# Editing a nanobody against human putative prolyl-tRNA synthetase associated domain-containing protein 1

The target: MAGAELGAALEQRLGALAIHTEVVEHPEVFTVEEMMPHIQHLKGAHSKNLFLKDKKKKNYWLVTVLHDRQINLNELAKQLGVGSGNLRFADETAMLEKLKVGQGCATPLALFCDGGDVKFVLDSAFLEGGHEKVYFHPMTNAATMGLSPEDFLTFVKMTGHDPIILNFD

The starting nanobody, numbered sequentially along its chain: DVQLVESGGGLVQPGGSLRLSCVASGFTISDYSMGWVRQAPGKGLEWVSEIDYDGDILYADSVKGRFAISRDNAKNTLYLQMNRLKPEDTAVYYCARGEGVTSLIDYAGQGTQVTVSS

Here is the predicted structure of the unmutated complex.
């Protein structure tokens, strides 16, 4: 899928749900350190996204957490009921197949591309922090899109995903 | 604080070898997925190789059979052995914590230049 077509499809889905968004364009970013100068002025919760695989069961996970979380995959595996040592980052081929986005572009906004193979985990801080906006890449790592937490949950559920809410504090 | 420091780059002829090192501080590398990414002049970032916390290893197709990732947990150091180097391997190589297909790399070093030229 071409990136421009995916961005248009995302906007169409959001528009059909009457979801208001704000988009900030910036250079491509590959690290949190590169990203934050462009977006730190935006009030709300900023994210990072891990696309993970269960080695044994061919299950995929998208895990969305606050941008400054320190994630230990072995501990996360225990919380998700994945056997110790079995949770790892999925490769780019799997991410292109399931979410249609490539390196640096993992985002829960891509869940509309998944036909039910990806389980979604959301850091409770996005819902419990009193934030007016939550921020994600909109199918590209050259932009950041903000929307209300309520609208974000509506979008995710309309993609056919029920998020697993975990506390990462 | 988390810090990643790469070294071992340099100028090498085609067919040569280099060994890159990445010393990590502020965390234990065996607890995380660690990898190498590279950026050639005027191009985007390219994922090269990854070793996860349990020791499983992945390579990009462009380097399979030529590059070998490894780690020394006692020294908290990640390595990339690069053999049979080609001009198209010329790039700045970065050590990274986090998978190369995530939306963002958690941390990356400042990089080490590898130049493959006659």

All structures and binding effects described here are computed predictions, not measurements.

## Val101→Pro + Thr102→Asn + Leu104→Pro

Any binding penalty from Val101→Pro + Thr102→Asn + Leu104→Pro? Yes, a predicted penalty against the starting design, which remains the reference, meaning the best design so far.

Originally, binder Val101 rests on target Asp91, Glu92 and Met95, Thr102 meets target Phe89, and Leu104 nestles against target Val29 through Val32 and Met35. The variant cannot be placed reliably. Prolines may restrict this loop too much, but no single edit can be blamed.

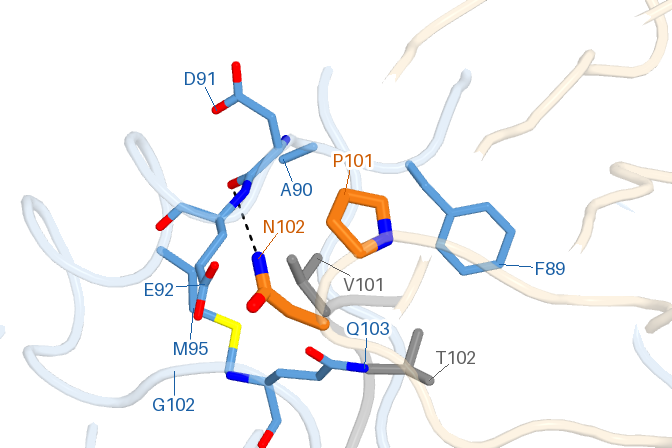
Thr102→Asn and Val101→Pro near target Phe89, Glu92 and Met95, with old side chains gray, new ones orange and target residues blue. Only one of the repeated predictions is pictured each time, with dashes for its possible hydrogen bonds; the text follows the consensus of the predictions, so the two can differ.

## Gly100→Ser + Ser103→Asn + Leu104→Val

Would Gly100→Ser + Ser103→Asn + Leu104→Val leave the nanobody binding any differently from the reference? No, essentially no differently in the prediction, so the edits are dropped.

Binder Gly100 only grazes the target, while Ser103 hydrogen-bonds to target Asn49 and Ala106. Keeping position 103 polar and 104 hydrophobic may make the changes tolerable, though the new contacts are uncertain.

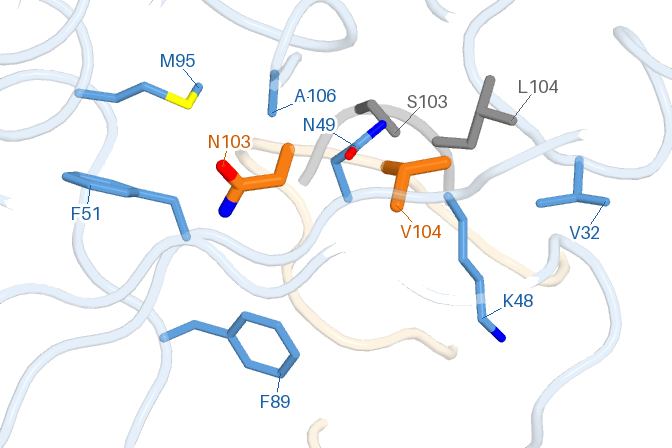
Ser103→Asn and Leu104→Val near target Val32, Asn49 and Ala106, with the old binder overlaid on the new pose.

## Asp54→Gly + Thr102→Gly + Asp106→Glu

True or false: the Asp54→Gly + Thr102→Gly + Asp106→Glu variant would outperform the reference. True, it is predicted to bind better and becomes the new reference.

Binder Thr102 touched target Phe89 and bonded to the backbone of target Gly104. Gly102 instead makes backbone hydrogen bonds with target Cys105 and Ala106, perhaps because glycine lets the loop bend and settle closer. Binder Gly54 gives up a salt bridge to target Lys55, and Glu106 trades one with target Lys48 for a hydrogen bond to target Gln70. The gain belongs to the edits as a set.

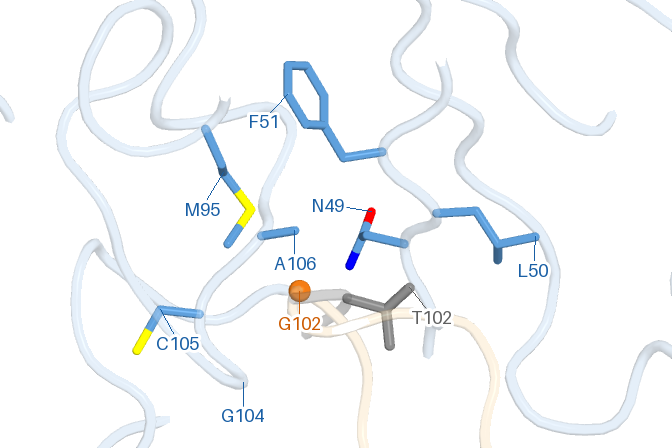
Thr102→Gly beside target Gly104, Cys105 and Ala106.

## Val101→Pro

Which better describes the Val101→Pro variant: a stronger binder than the reference, or a weaker one? Neither; its computed binding is equivalent, and valine stays.

Proline preserves the contact with target Glu92 and the backbone bond to target Gly104, and also reaches target Asp91. Binder Glu106 gains a salt bridge to target Lys48. The loop seems to accept a rigid ring here without profiting from it.

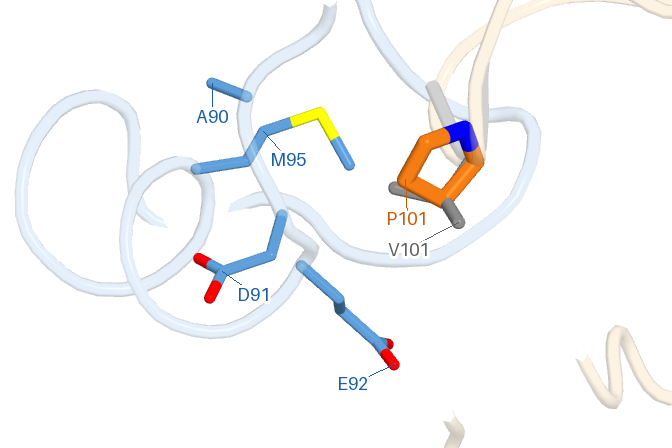
Val101→Pro next to target Asp91, Glu92 and Met95.

## Ile105→Asn

Does Ile105→Asn improve complementarity at the interface? No, modelled binding is unchanged, and the reference stands.

Both residues form backbone hydrogen bonds with target Phe30 and Val32, which may be why the side chain matters little. Asparagine exchanges packing on target Thr31 for another bond to the Phe30 backbone, while binder Leu104 slips away from target Val29 and Val32.

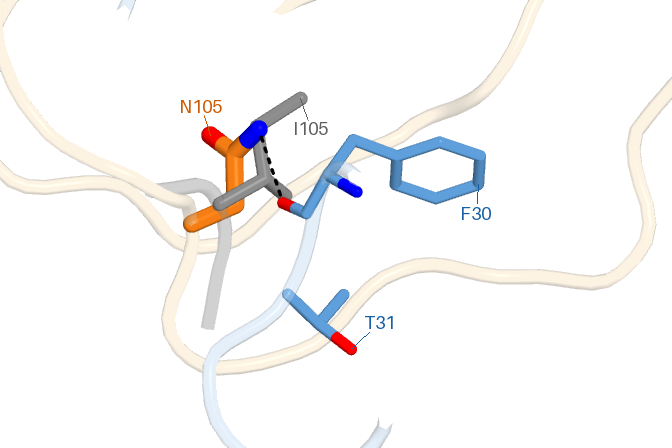
Ile105→Asn alongside target Phe30 and Thr31.

## Gly55→Asp + Gly102→Asn + Leu104→Ala

Any binding penalty from Gly55→Asp + Gly102→Asn + Leu104→Ala? Yes, a penalty is predicted, and the edits are discarded.

Binder Gly55 has no lasting contact to lose. Asn102 could crowd the backbone pairing with target Cys105 and Ala106, and Ala104 would cover less of the hydrophobic patch around target Phe30. Without a dependable pose, both explanations are conjecture.

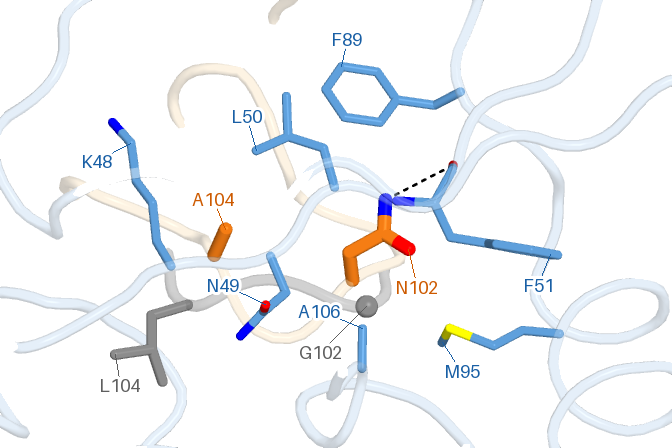
Gly102→Asn and Leu104→Ala with target Asn49, Phe51 and Ala106.

## Val101→Ile + Gly102→Asn

Would Val101→Ile + Gly102→Asn make the nanobody bind any differently? Yes, it is expected to bind far more weakly, so the reference holds.

Binder Val101 and Gly102 pair their backbones with target Gly104 through Ala106. Both edits add bulk, plausibly prying the chains apart, although the variant's placement is too uncertain to show this.

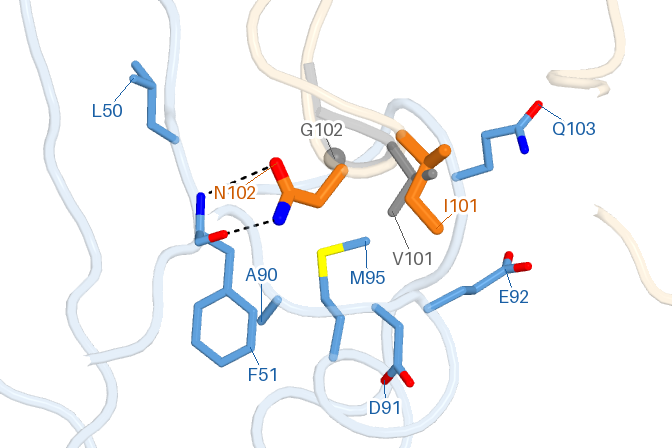
Gly102→Asn and Val101→Ile among target Phe51, Glu92 and Met95.

## Asp56→Glu

True or false: the Asp56→Glu variant would outperform the reference. False, the two tie in predicted binding, and aspartate is retained.

Binder Asp56 forms salt bridges with target Lys55 and Arg88. The longer glutamate keeps only the Arg88 bridge and also lies against that residue. Nearby, binder Tyr53 shifts its hydrogen bond from the backbone of target Leu87 to that of Leu73. Either acid appears to suit this positive patch.

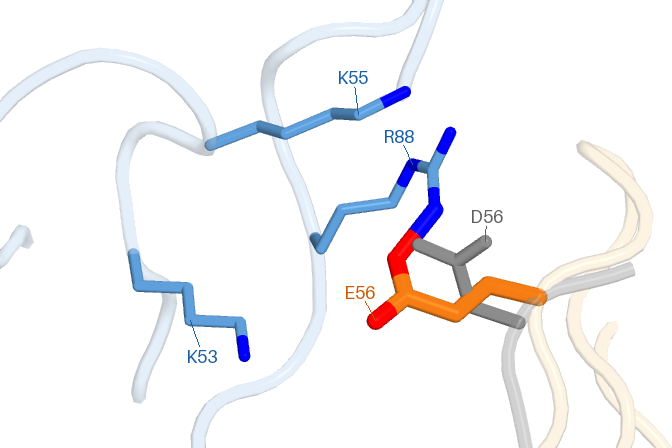
Asp56→Glu by target Lys53, Lys55 and Arg88.

## Ser103→Phe + Leu104→Asn

Is the Ser103→Phe + Leu104→Asn variant a stronger binder than the reference, or a weaker one? A far weaker one by prediction, and it is set aside.

Binder Ser103 hydrogen-bonds to the backbone of target Asn49, and Leu104 covers the patch around target Phe30. The edits reverse the chemistry at both sites: small and polar becomes bulky and aromatic, while hydrophobic becomes polar. No trustworthy pose emerges, and either mismatch could be responsible.

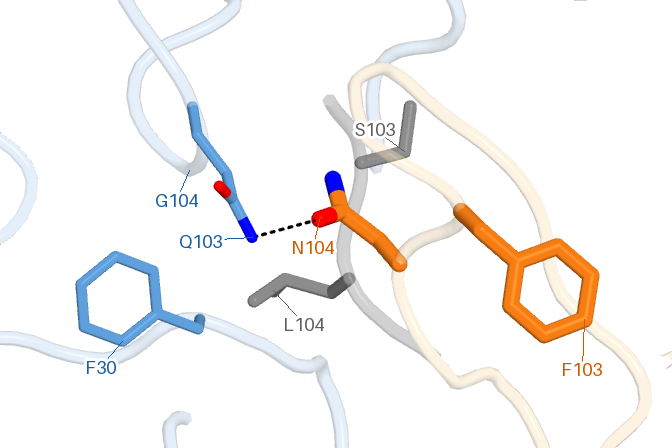
Leu104→Asn and Ser103→Phe near target Phe30, Gln103 and Gly104, with the old binder superimposed on the new pose.

## Gly55→Asp + Gly102→Ser

Does Gly55→Asp + Gly102→Ser improve the fit to the target? No, computed binding worsens, and both glycines stay.

Even serine may be too large where binder Gly102 meets target Cys105 and Ala106. However, the new contacts are unresolved, and replacing binder Gly55 could distort its own loop despite its lack of steady target contacts.

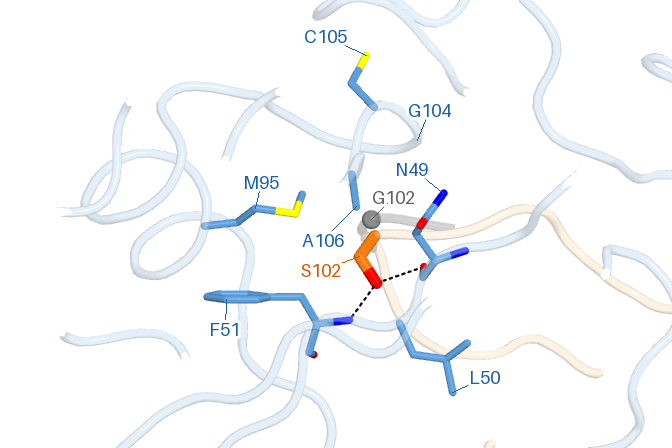
Gly102→Ser near target Asn49, Cys105 and Ala106.

## Tyr53→Gln + Gly54→Asp + Gly102→Asn

Any binding penalty from Tyr53→Gln + Gly54→Asp + Gly102→Asn? Yes, a large predicted one, leaving the reference in place.

Binder Tyr53 lies against target Leu73 and Asn74, hydrogen-bonding to Asn74 and the target's Leu87 backbone. The variant removes that ring, restores the original Asp54 and has no clear binding position. Asn102 is a suspect, since every variant carrying it has fared worse, though always alongside other edits.

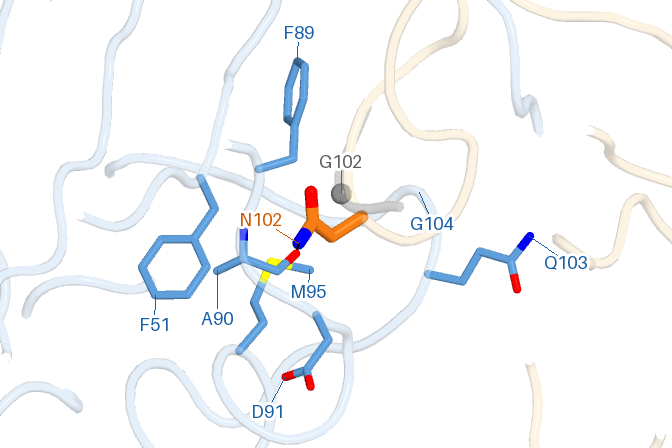
Gly102→Asn amid target Phe51, Phe89, Met95 and Gly104.

## Tyr53→Gln + Val101→Pro

Would Tyr53→Gln + Val101→Pro leave the nanobody binding any differently? Yes, more strongly according to the prediction, and this variant becomes the reference.

Binder Gln53 only brushes target Ile71, Leu73 and Phe89, giving up tyrosine's hydrogen bonds. Yet binder Asp52 and Leu58 now settle against target Phe89. Pro101 again reaches target Asp91, and Glu106 bridges to target Lys48. Proline alone was neutral on the same background, so Gln53 appears to matter, by itself or together with proline. Removing the ring may let its neighbours move in.

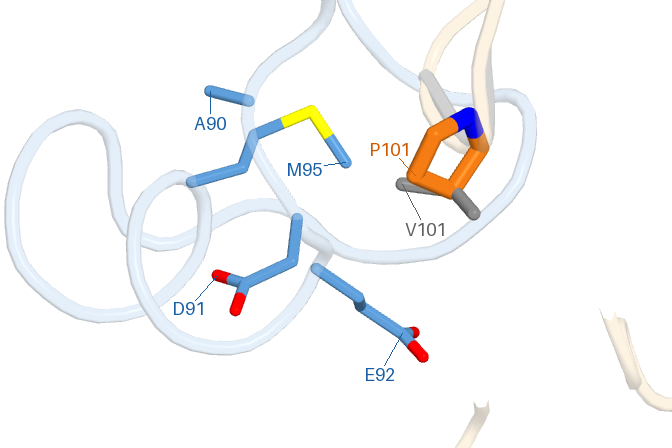
Val101→Pro with target Ala90, Asp91 and Glu92.

## Tyr32→Leu

True or false: the Tyr32→Leu variant would outperform the reference. False, the prediction is a tie, so tyrosine remains.

Either side chain merely skims target Gln70. Elsewhere, binder Gln53 gains a hydrogen bond to the backbone of target Ile71, while binder Asp52 and Asp56 lose salt bridges to target Arg88 and Lys55, respectively. Gains and losses may roughly cancel.

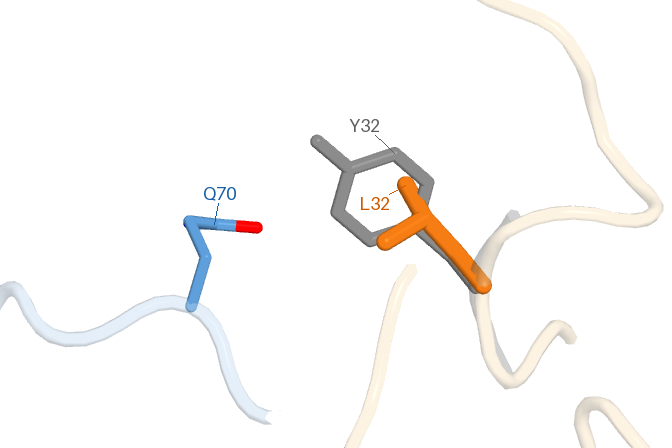
Tyr32→Leu beside target Gln70.

## Ser33→Leu + Glu99→Met

Which better describes the Ser33→Leu + Glu99→Met variant: stronger than the reference, or weaker? Weaker, as modelled, and neither edit is kept.

Binder Leu33 touches target Phe89, as serine did. Met99 preserves glutamate's packing against target Lys48, Leu50 and Phe89 but, being uncharged, loses the Lys48 salt bridge. Binder Trp47 also lets go of target Gln103, and Asp52 of target Phe89. The missing charge or the added bulk at 33 could explain the decline.

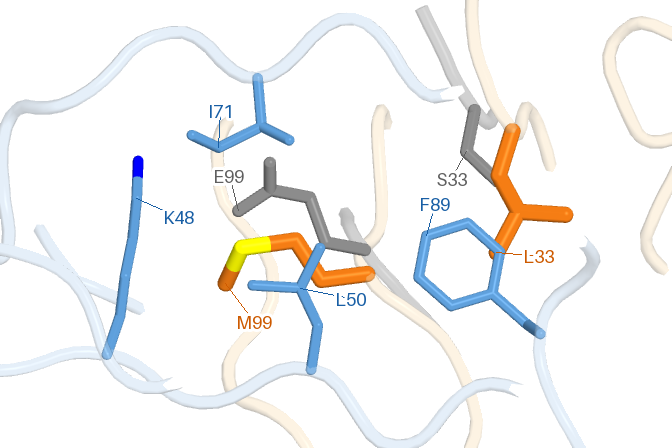
Glu99→Met and Ser33→Leu near target Lys48, Leu50 and Phe89.

## Ile57→Thr

Does Ile57→Thr improve complementarity at the interface? Yes, predicted binding improves, and the edit joins the reference.

Neither residue makes steady contact with the target, so local contacts do not explain the result. Binder Asp61 does gain a hydrogen bond to target Thr93, which suggests that the smaller, more polar threonine acts indirectly.

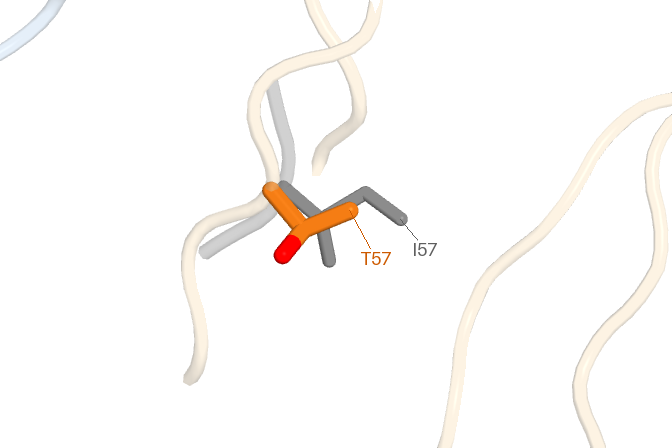
Ile57→Thr, with no target residue close enough to be drawn.

## Ser33→Tyr + Leu58→Asn + Gly100→Leu

Any binding penalty from Ser33→Tyr + Leu58→Asn + Gly100→Leu? Yes, the computed penalty is large, and the reference is unchanged.

All three binder positions border target Phe89, with Leu58 also contacting target Asp91. Tyrosine and leucine may overcrowd the aromatic ring, while asparagine would deprive it of a hydrophobic partner. The variant's pose is too doubtful to distinguish these possibilities.

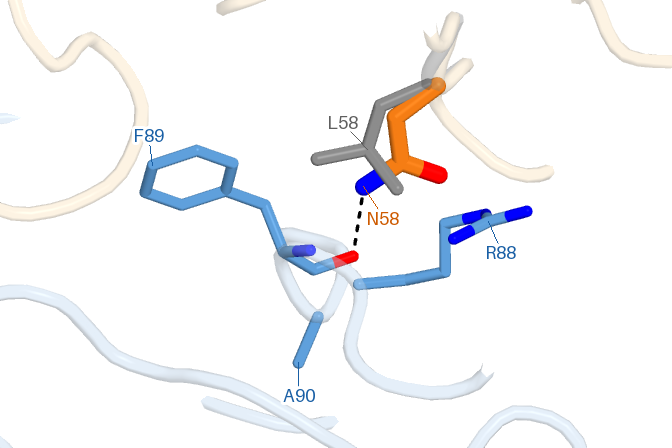
Leu58→Asn near target Arg88, Phe89 and Ala90, with the old binder laid over the new pose.

## Glu50→Val + Pro101→Thr + Leu104→Phe

Would Glu50→Val + Pro101→Thr + Leu104→Phe change how well the nanobody binds? Yes, it is predicted to bind far more weakly, and the edits are rejected.

Binder Val50 loses a faint contact with target Phe89. Thr101 retains the backbone bond to target Gly104 but no longer rests on target Asp91 and Glu92. Phe104 reaches target His137 while losing target Val32, and binder Leu45 loses its backbone bond to target Gln103. A looser loop or an oversized ring might be shifting the interface.

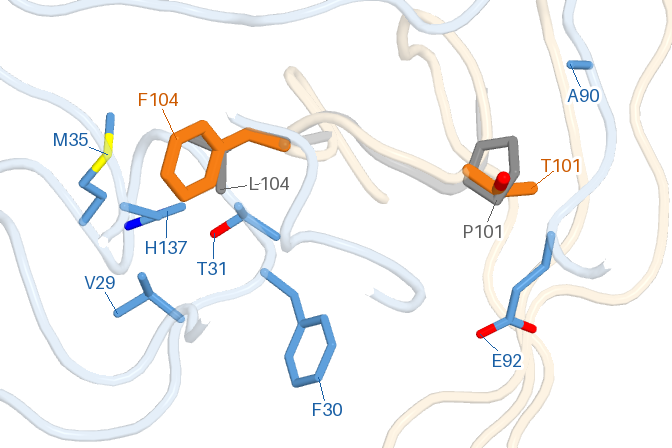
Leu104→Phe and Pro101→Thr with target Phe30, Met35, Glu92 and His137.

## What this target wants from a binder

The best design carries Tyr53→Gln + Asp54→Gly + Ile57→Thr + Val101→Pro + Thr102→Gly + Asp106→Glu. It is predicted to bind far better than the start, with moderate confidence in its modelled interface.

Its sequence: DVQLVESGGGLVQPGGSLRLSCVASGFTISDYSMGWVRQAPGKGLEWVSEIDQGGDTLYADSVKGRFAISRDNAKNTLYLQMNRLKPEDTAVYYCARGEGPGSLIEYAGQGTQVTVSS

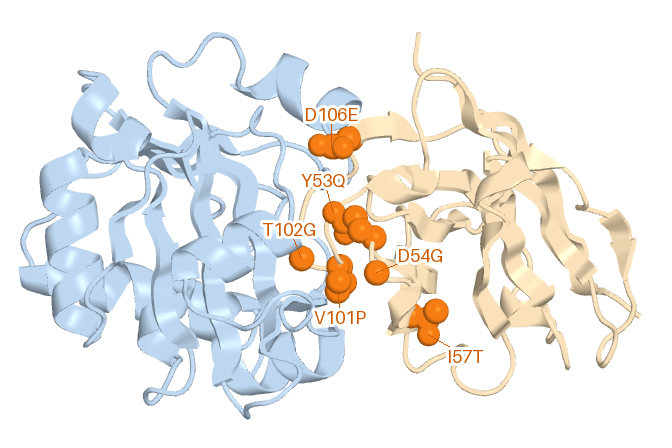
The final complex, with the target pale blue, the binder pale orange and side chains that differ from the start as orange spheres.

The predictions favor a binder whose loop from 99 to 106 hugs the target's backbone. That means an acid at 99 for target Lys48, proline or valine at 101, glycine at 102 against target Cys105 and Ala106, and a small polar residue at 103 by target Asn49. Position 104 suits an aliphatic side chain such as leucine on the patch around target Phe30, while 105 seems to work mainly through its backbone.

Outside that loop, they favor small Ser33 and hydrophobic Leu58 around target Phe89, an acid at 56 facing target Arg88, glutamine at 53 alongside Pro101, and threonine at 57. Binder Leu45 and Trp47 add framework contacts with target Gln103.

The changes to avoid, all inferred from combined edits, are adding a side chain at binder position 102, putting bulk at 103 or around target Phe89, removing the charge at 99, and straying far from leucine's size and chemistry at 104.